# Nanobody variants against Thermocrinis histidyl-tRNA synthetase

A glutamate on a strand of the target marked this site, offering both its side chain and its backbone to the nanobody's CDR3 loop. The target was histidyl-tRNA synthetase from Thermocrinis, possibly a single domain of it.

Target sequence: MNKSQLIDKVSKEFNLDRASAKQLVECILESMVEVLMSGKRIEMRGFGVLKLKKLKGTFVKNPRNGIEFFVGERYTVRFKPSKRLLERLNEKA

Starting nanobody: ELQLVESGGGLVQAGGSLTVSCAASGRTVRYILQGWSRQAPGKERELVAGIDSKGRTLFADSVKGRFTISRDNAKNTLYLQMNSLKPEDTAMYYCAAFVYEPGSPTSGSFHDYWGQGTQVTVSG

All structures and outcomes here were computed, with nothing measured in an assay. Numbering runs sequentially along each chain and follows no antibody scheme. Each substitution was made in the binder, on the best variant so far, called the working design.

## 1. F110->L

Binder F110, in CDR3, lay against target M32, I42 and M44 and shared a backbone hydrogen bond with E43. With F110->L, the complex was predicted to form more readily. Leucine kept those contacts, while binder R30 and I32 gained contact with target V35 and I28, respectively. The smaller side chain may have let CDR1 settle closer. This mutant became the working design.

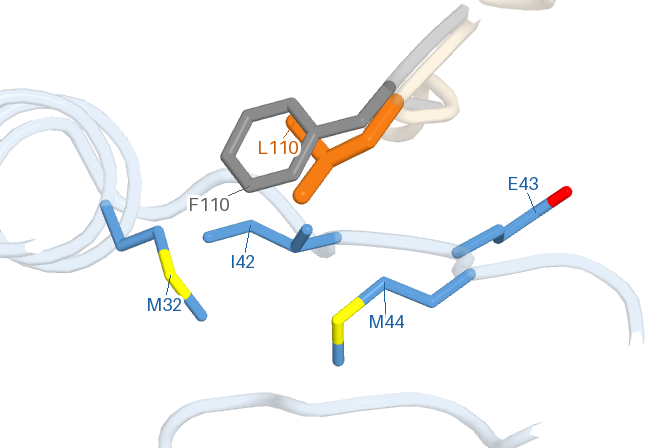
F110->L, with the old side chain gray, the new one orange, and target M32, I42, E43 and M44 blue. Dashes in these pictures mark polar contacts in a single prediction; some don't hold up in repeat predictions, and the text doesn't count them.

## 2. F59->I

Binder F59, in CDR2, only grazed target L16 and S20. Grafting F59->I onto the working design greatly loosened its predicted grip. Isoleucine still brushed S20, and binder D61 came to rest against target D17. These small shifts hardly explained the loss, though the ring may have supported the nanobody's own structure. F59 stayed.

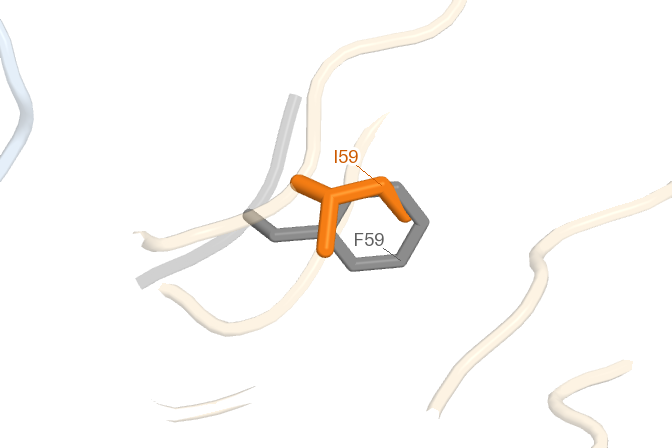
F59->I, with no target residue close enough to draw.

## 3. Y100->L

In CDR3, binder Y100 rested on target V35 and I42 and hydrogen-bonded to the R41 backbone. Next to the working design, the Y100->L mutant was predicted to bind far worse. It had no reliable pose from which to read contacts. Leucine lacks both the ring and the hydroxyl, and either loss could have mattered.

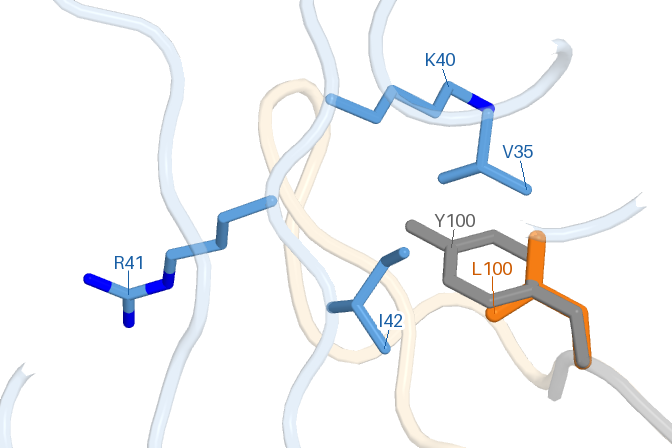
Y100->L beside target V35, K40, R41 and I42.

## 4. H111->E

Binder H111, in CDR3, had no persistent contact with the target. After H111->E, the complex was expected to form more readily. The glutamate made a salt bridge with target R45, and pairing with that positive charge probably supplied the gain. E111 joined L110 in the working design.

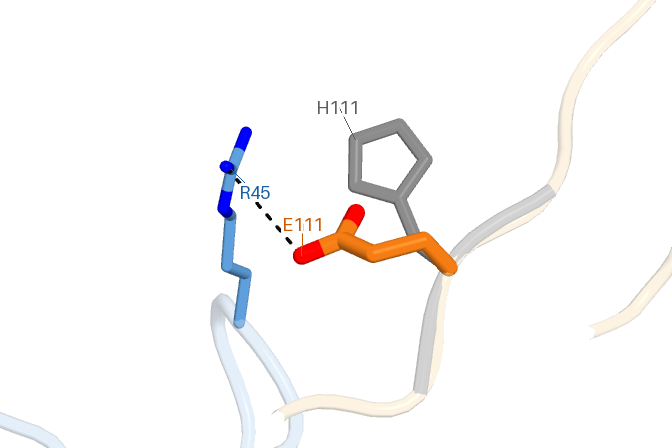
H111->E beside target R45.

## 5. G108->Y

Binder G108, in CDR3, paired backbone to backbone with target R41 and E43. Adding G108->Y left the modelled grip about unchanged. The pairing survived, the new ring reached target V35 and K40, and binder Y100 and R56 gained contacts with target S31 and Q23, respectively. However, Y100 lost its bond to R41, and binder S109 and L110 lost their respective packing against target E43 and M32. Gains and losses apparently cancelled, and glycine stayed.

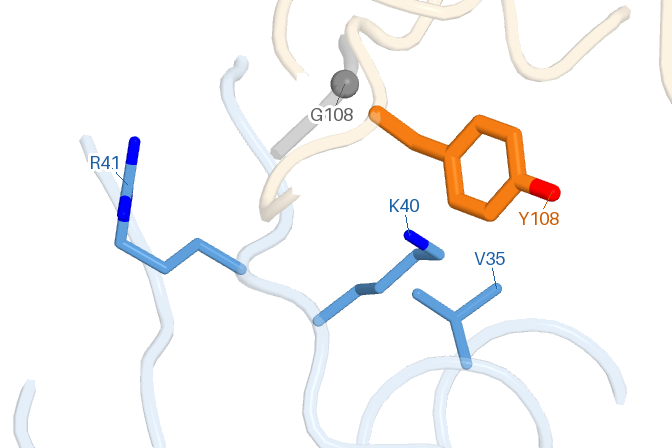
G108->Y beside target V35, K40 and R41.

## 6. F59->Y

The ring of binder F59 sat at the fringe of the interface, skimming target L16 and S20. Compared with the working design, the F59->Y mutant was predicted to bind about equally well. Tyrosine grazed only L16. Set against the isoleucine result, this suggested that an aromatic ring mattered here more than target contact did. The substitution was not kept.

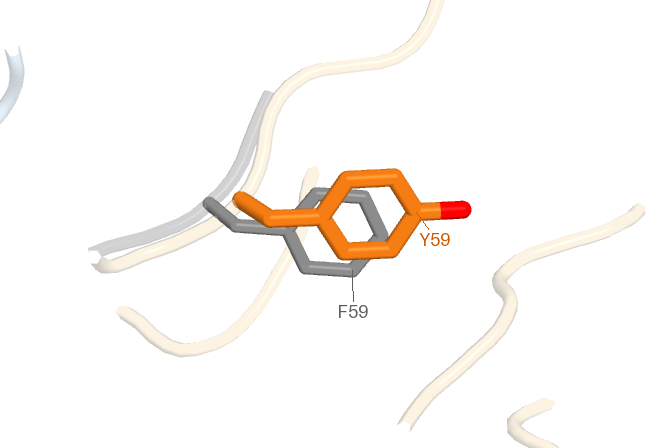
F59->Y, with no target residue near enough to show.

## 7. L58->G

Binder L58, in CDR2, leaned on L24 in a target helix. With L58->G, the complex was predicted to form far less readily. The mutant could not be placed with confidence. Removing the side chain probably left a gap in the hydrophobic contact, and glycine may also have made CDR2 too flexible.

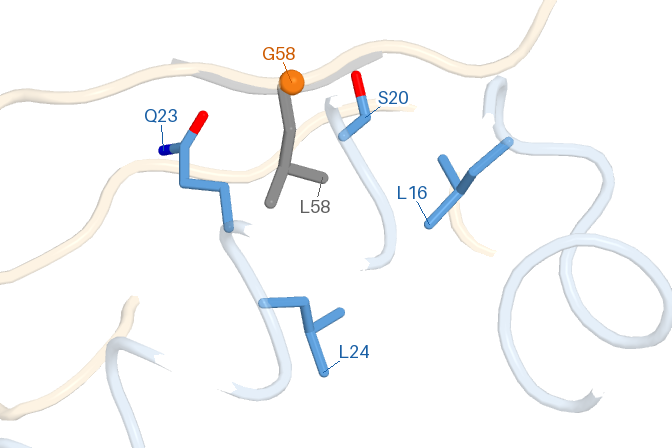
L58->G laid onto the earlier design's pose, with target L16, S20, Q23 and L24.

## 8. T106->Q

Binder T106, in CDR3, held target R41 through a hydrogen bond between backbones. Grafting on T106->Q left the computed grip essentially as it was. Glutamine made the same bond, which likely depended little on the side chain. The working design retained threonine.

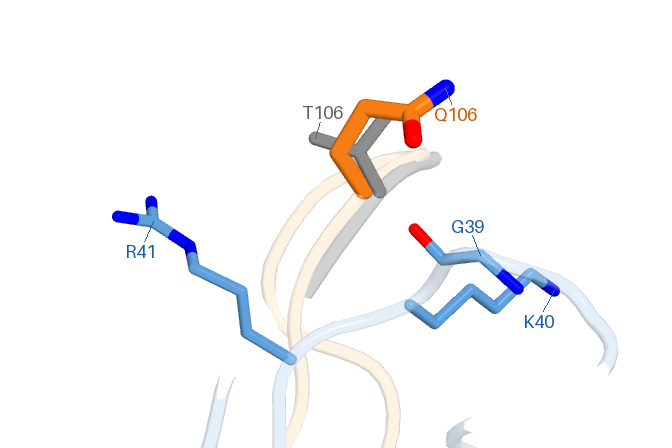
T106->Q beside target G39, K40 and R41.

## 9. Y100->W

Y100->W enlarged the binder residue that covered target V35 and I42 and bonded to the R41 backbone. Next to the working design, this mutant was predicted to bind far worse. No dependable pose emerged. Aromatic character alone seemed insufficient, perhaps because the indole was too bulky or could not reproduce the hydroxyl's bond.

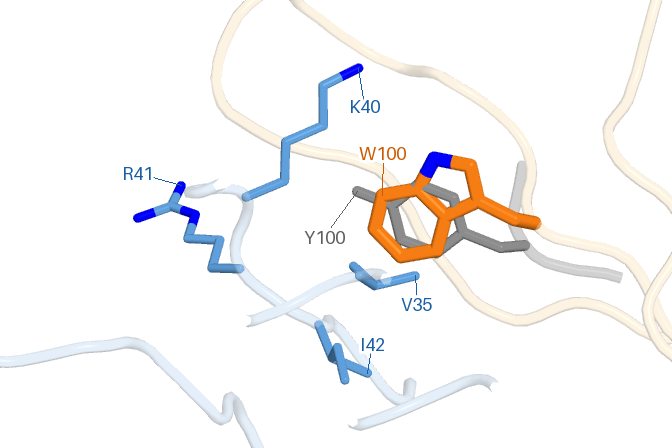
Y100->W beside target V35, K40, R41 and I42.

## 10. S107->N

Binder S107, in CDR3, sat against target R41 and hydrogen-bonded to E43. After S107->N, the complex was expected to form far less readily. Its geometry was too uncertain to assign contacts. The larger amide may not have fitted where serine's hydroxyl met the target strand.

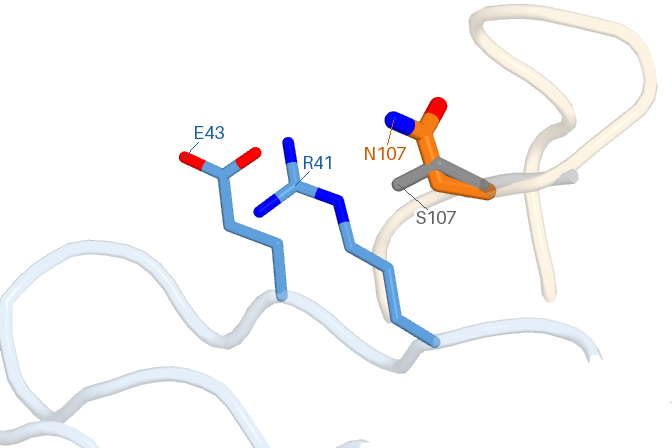
S107->N beside target R41 and E43.

## 11. S109->Y

Binder S109, also in CDR3, lay against target E43. Introducing S109->Y greatly weakened the predicted grip. No trustworthy arrangement of the two chains was found. A bulky ring between binder G108 and L110 plausibly disturbed the backbone bonds that both made to the target.

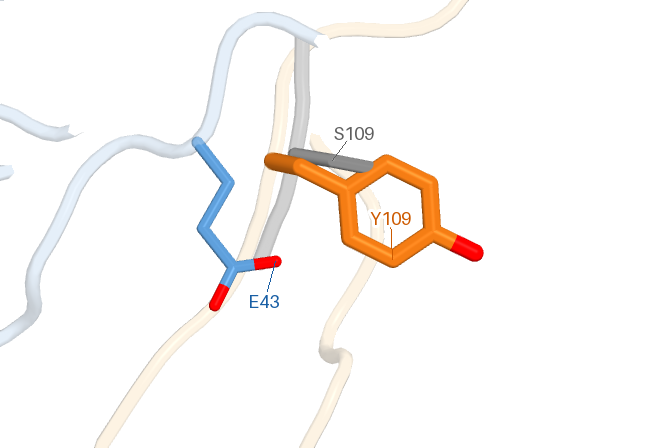
S109->Y beside target E43.

## 12. Y100->N

Y100->N put a short amide in place of the binder tyrosine that touched target V35, I42 and the R41 backbone. Against the working design, the mutant was predicted to bind far worse. It had no convincing pose. Asparagine can donate hydrogen bonds, but it probably lacked the reach and hydrophobic surface needed here.

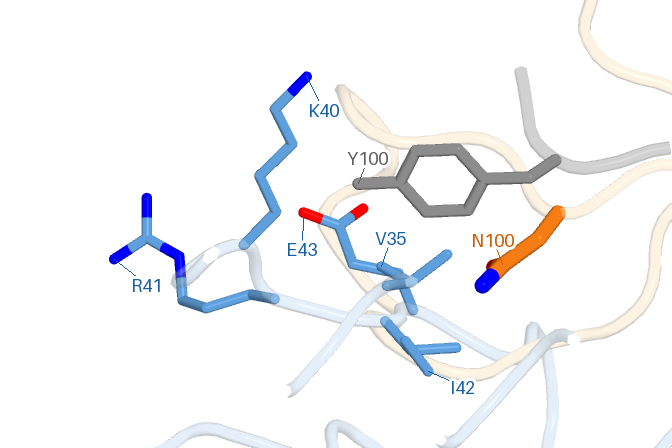
Y100->N laid onto the earlier design's pose, with target V35, K40, R41, I42 and E43.

## 13. S107->R

S107->R brought a long, charged side chain to where the binder's serine touched target R41 and bonded to E43. The complex was predicted to form far less readily. Arginine still lay against R41, placing two positive charges together, and the E43 bond was gone. Repulsion likely added to the size problem suggested by asparagine.

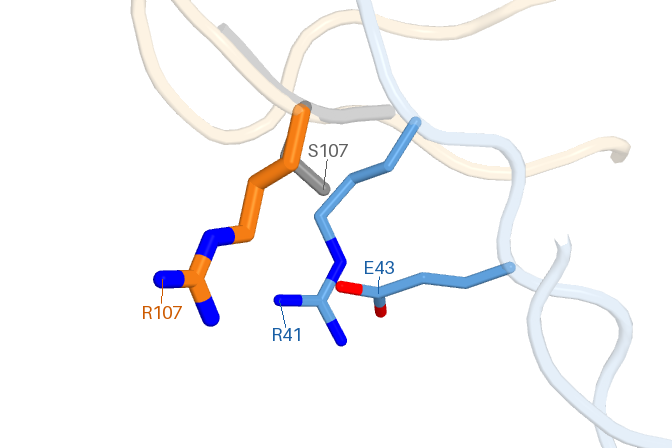
S107->R beside target R41 and E43.

## 14. R56->H

Binder R56, in CDR2, made a salt bridge with target E30 and a backbone hydrogen bond to Q23. Grafting R56->H onto the working design sharply loosened its modelled grip. The mutant's placement was uncertain. Histidine, shorter and mostly neutral, presumably could not replace arginine's reach and charge.

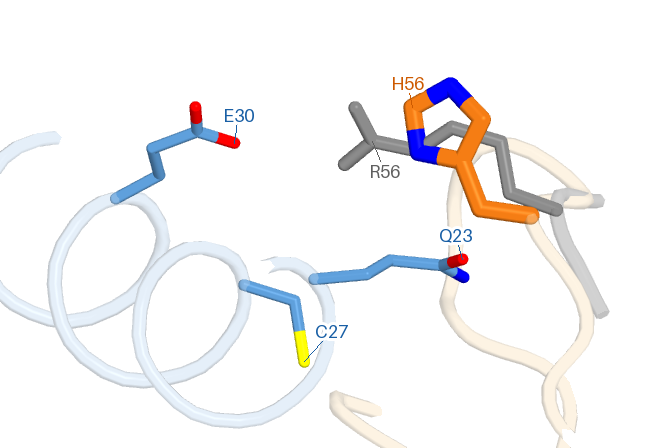
R56->H laid onto the earlier design's pose, with target Q23, C27 and E30.

## 15. G103->T

Binder G103, in CDR3, made no consistent target contact. Next to the working design, the G103->T mutant was predicted to bind better. Threonine nestled against target E43 and hydrogen-bonded to it, while binder S109 traded its packing there for a bond to the E43 backbone. The added bonds, and perhaps a stiffer loop, could explain the gain. T103 was carried forward with L110 and E111.

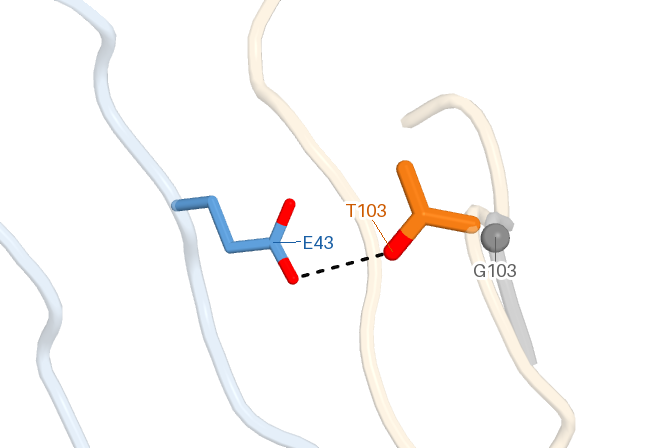
G103->T beside target E43.

## 16. Y100->F

Binder Y100 still covered target V35 and I42 and bonded to the R41 backbone. With Y100->F, which removed only the hydroxyl, the complex was expected to form less readily. The ring kept both hydrophobic contacts and added target K40, but the hydrogen bond vanished and binder T103 lost its packing against target E43. The loss was milder than with leucine, tryptophan or asparagine, suggesting that ring shape and hydroxyl each contributed.

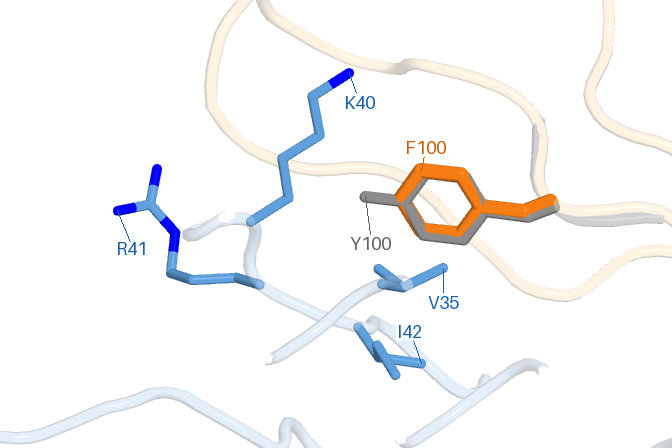
Y100->F beside target V35, K40, R41 and I42.

## 17. F59->Y

With T103 now in the binder, F59 still made only glancing contact with target L16 and S20. Adding F59->Y to this background left the predicted grip about the same. Tyrosine brushed both residues, and its hydroxyl apparently contributed nothing. F59 was retained.

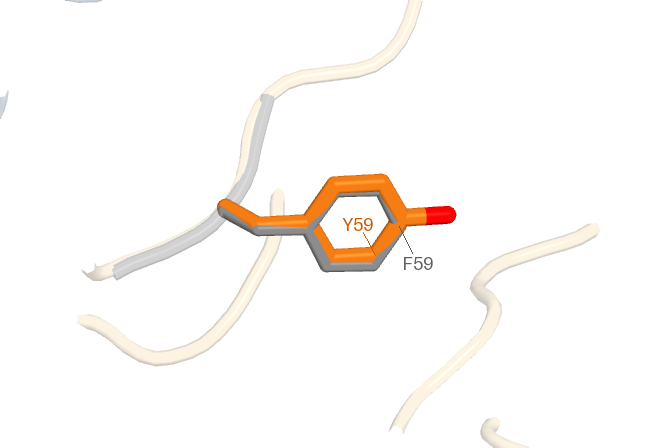
F59->Y, with no target residue within drawing range.

## 18. T103->Y

Binder T103 rested against target E43 and hydrogen-bonded to it. Compared with the working design, the T103->Y mutant was predicted to bind far worse. Tyrosine kept both interactions, but binder S107 and S109 lost their hydrogen bonds to E43. The large ring probably held its own place by displacing its neighbours.

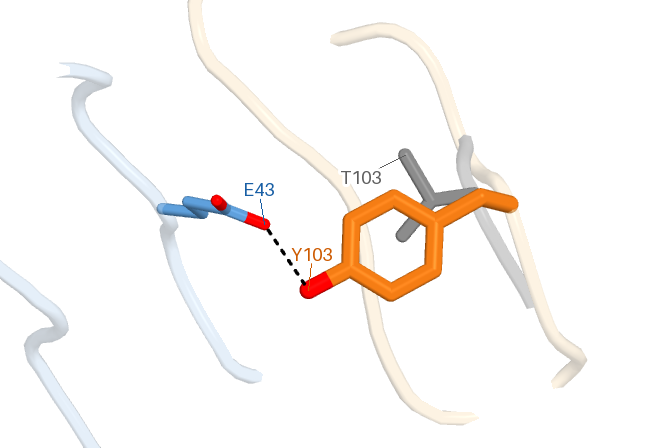
T103->Y beside target E43.

## 19. S109->N

In the working design, binder S109 hydrogen-bonded to the backbone of target E43. After S109->N, the complex was predicted to form less readily. Asparagine merely skimmed target E43 and R45, and binder T103 no longer packed against E43. As with tyrosine at this position, a larger side chain seemed to spoil the close fit, so serine stayed.

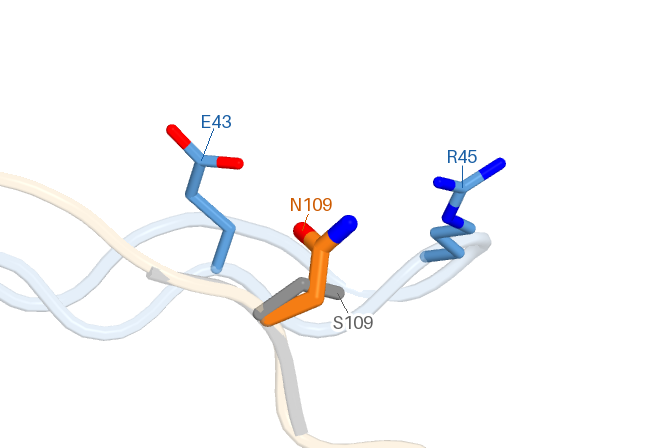
S109->N beside target E43 and R45.

## The final design and what the target wants

The best variant was mutant 15, which combined F110->L, H111->E and G103->T. It was predicted to bind far better than the start, and its interface was modelled with confidence.

Final nanobody: ELQLVESGGGLVQAGGSLTVSCAASGRTVRYILQGWSRQAPGKERELVAGIDSKGRTLFADSVKGRFTISRDNAKNTLYLQMNSLKPEDTAMYYCAAFVYEPTSPTSGSLEDYWGQGTQVTVSG

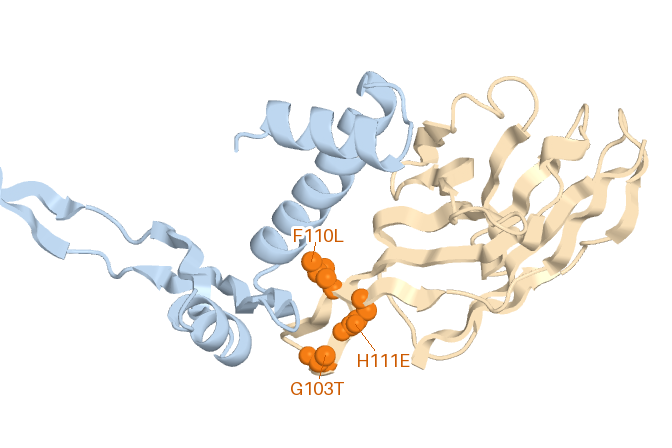
The whole final complex, with the target pale blue, the binder pale orange, and side chains that differ from the start as orange spheres.

The predictions favored a CDR3 that paired its backbone with target R41 and E43 through binder positions 106, 108 and 110. Glutamine at 106 and tyrosine at 108 preserved that pairing without benefit. Around target E43, they favored small hydroxyl-bearing side chains at binder T103, S107 and S109. Leucine at binder 110 suited the hydrophobic patch of target M32, I42 and M44, and glutamate at binder 111 complemented target R45. Binder position 100 did best with tyrosine, which supplied both a ring and a hydrogen bond.

In the binder's CDR2, the predictions favored leucine at 58 against target L24, an aromatic ring at 59, and arginine over histidine at 56, although the salt bridge to target E30 was absent from the final model. They argued against enlarging binder T103, S107 or S109, placing a positive charge beside target R41, removing the side chain of binder L58, and every tested replacement of binder Y100.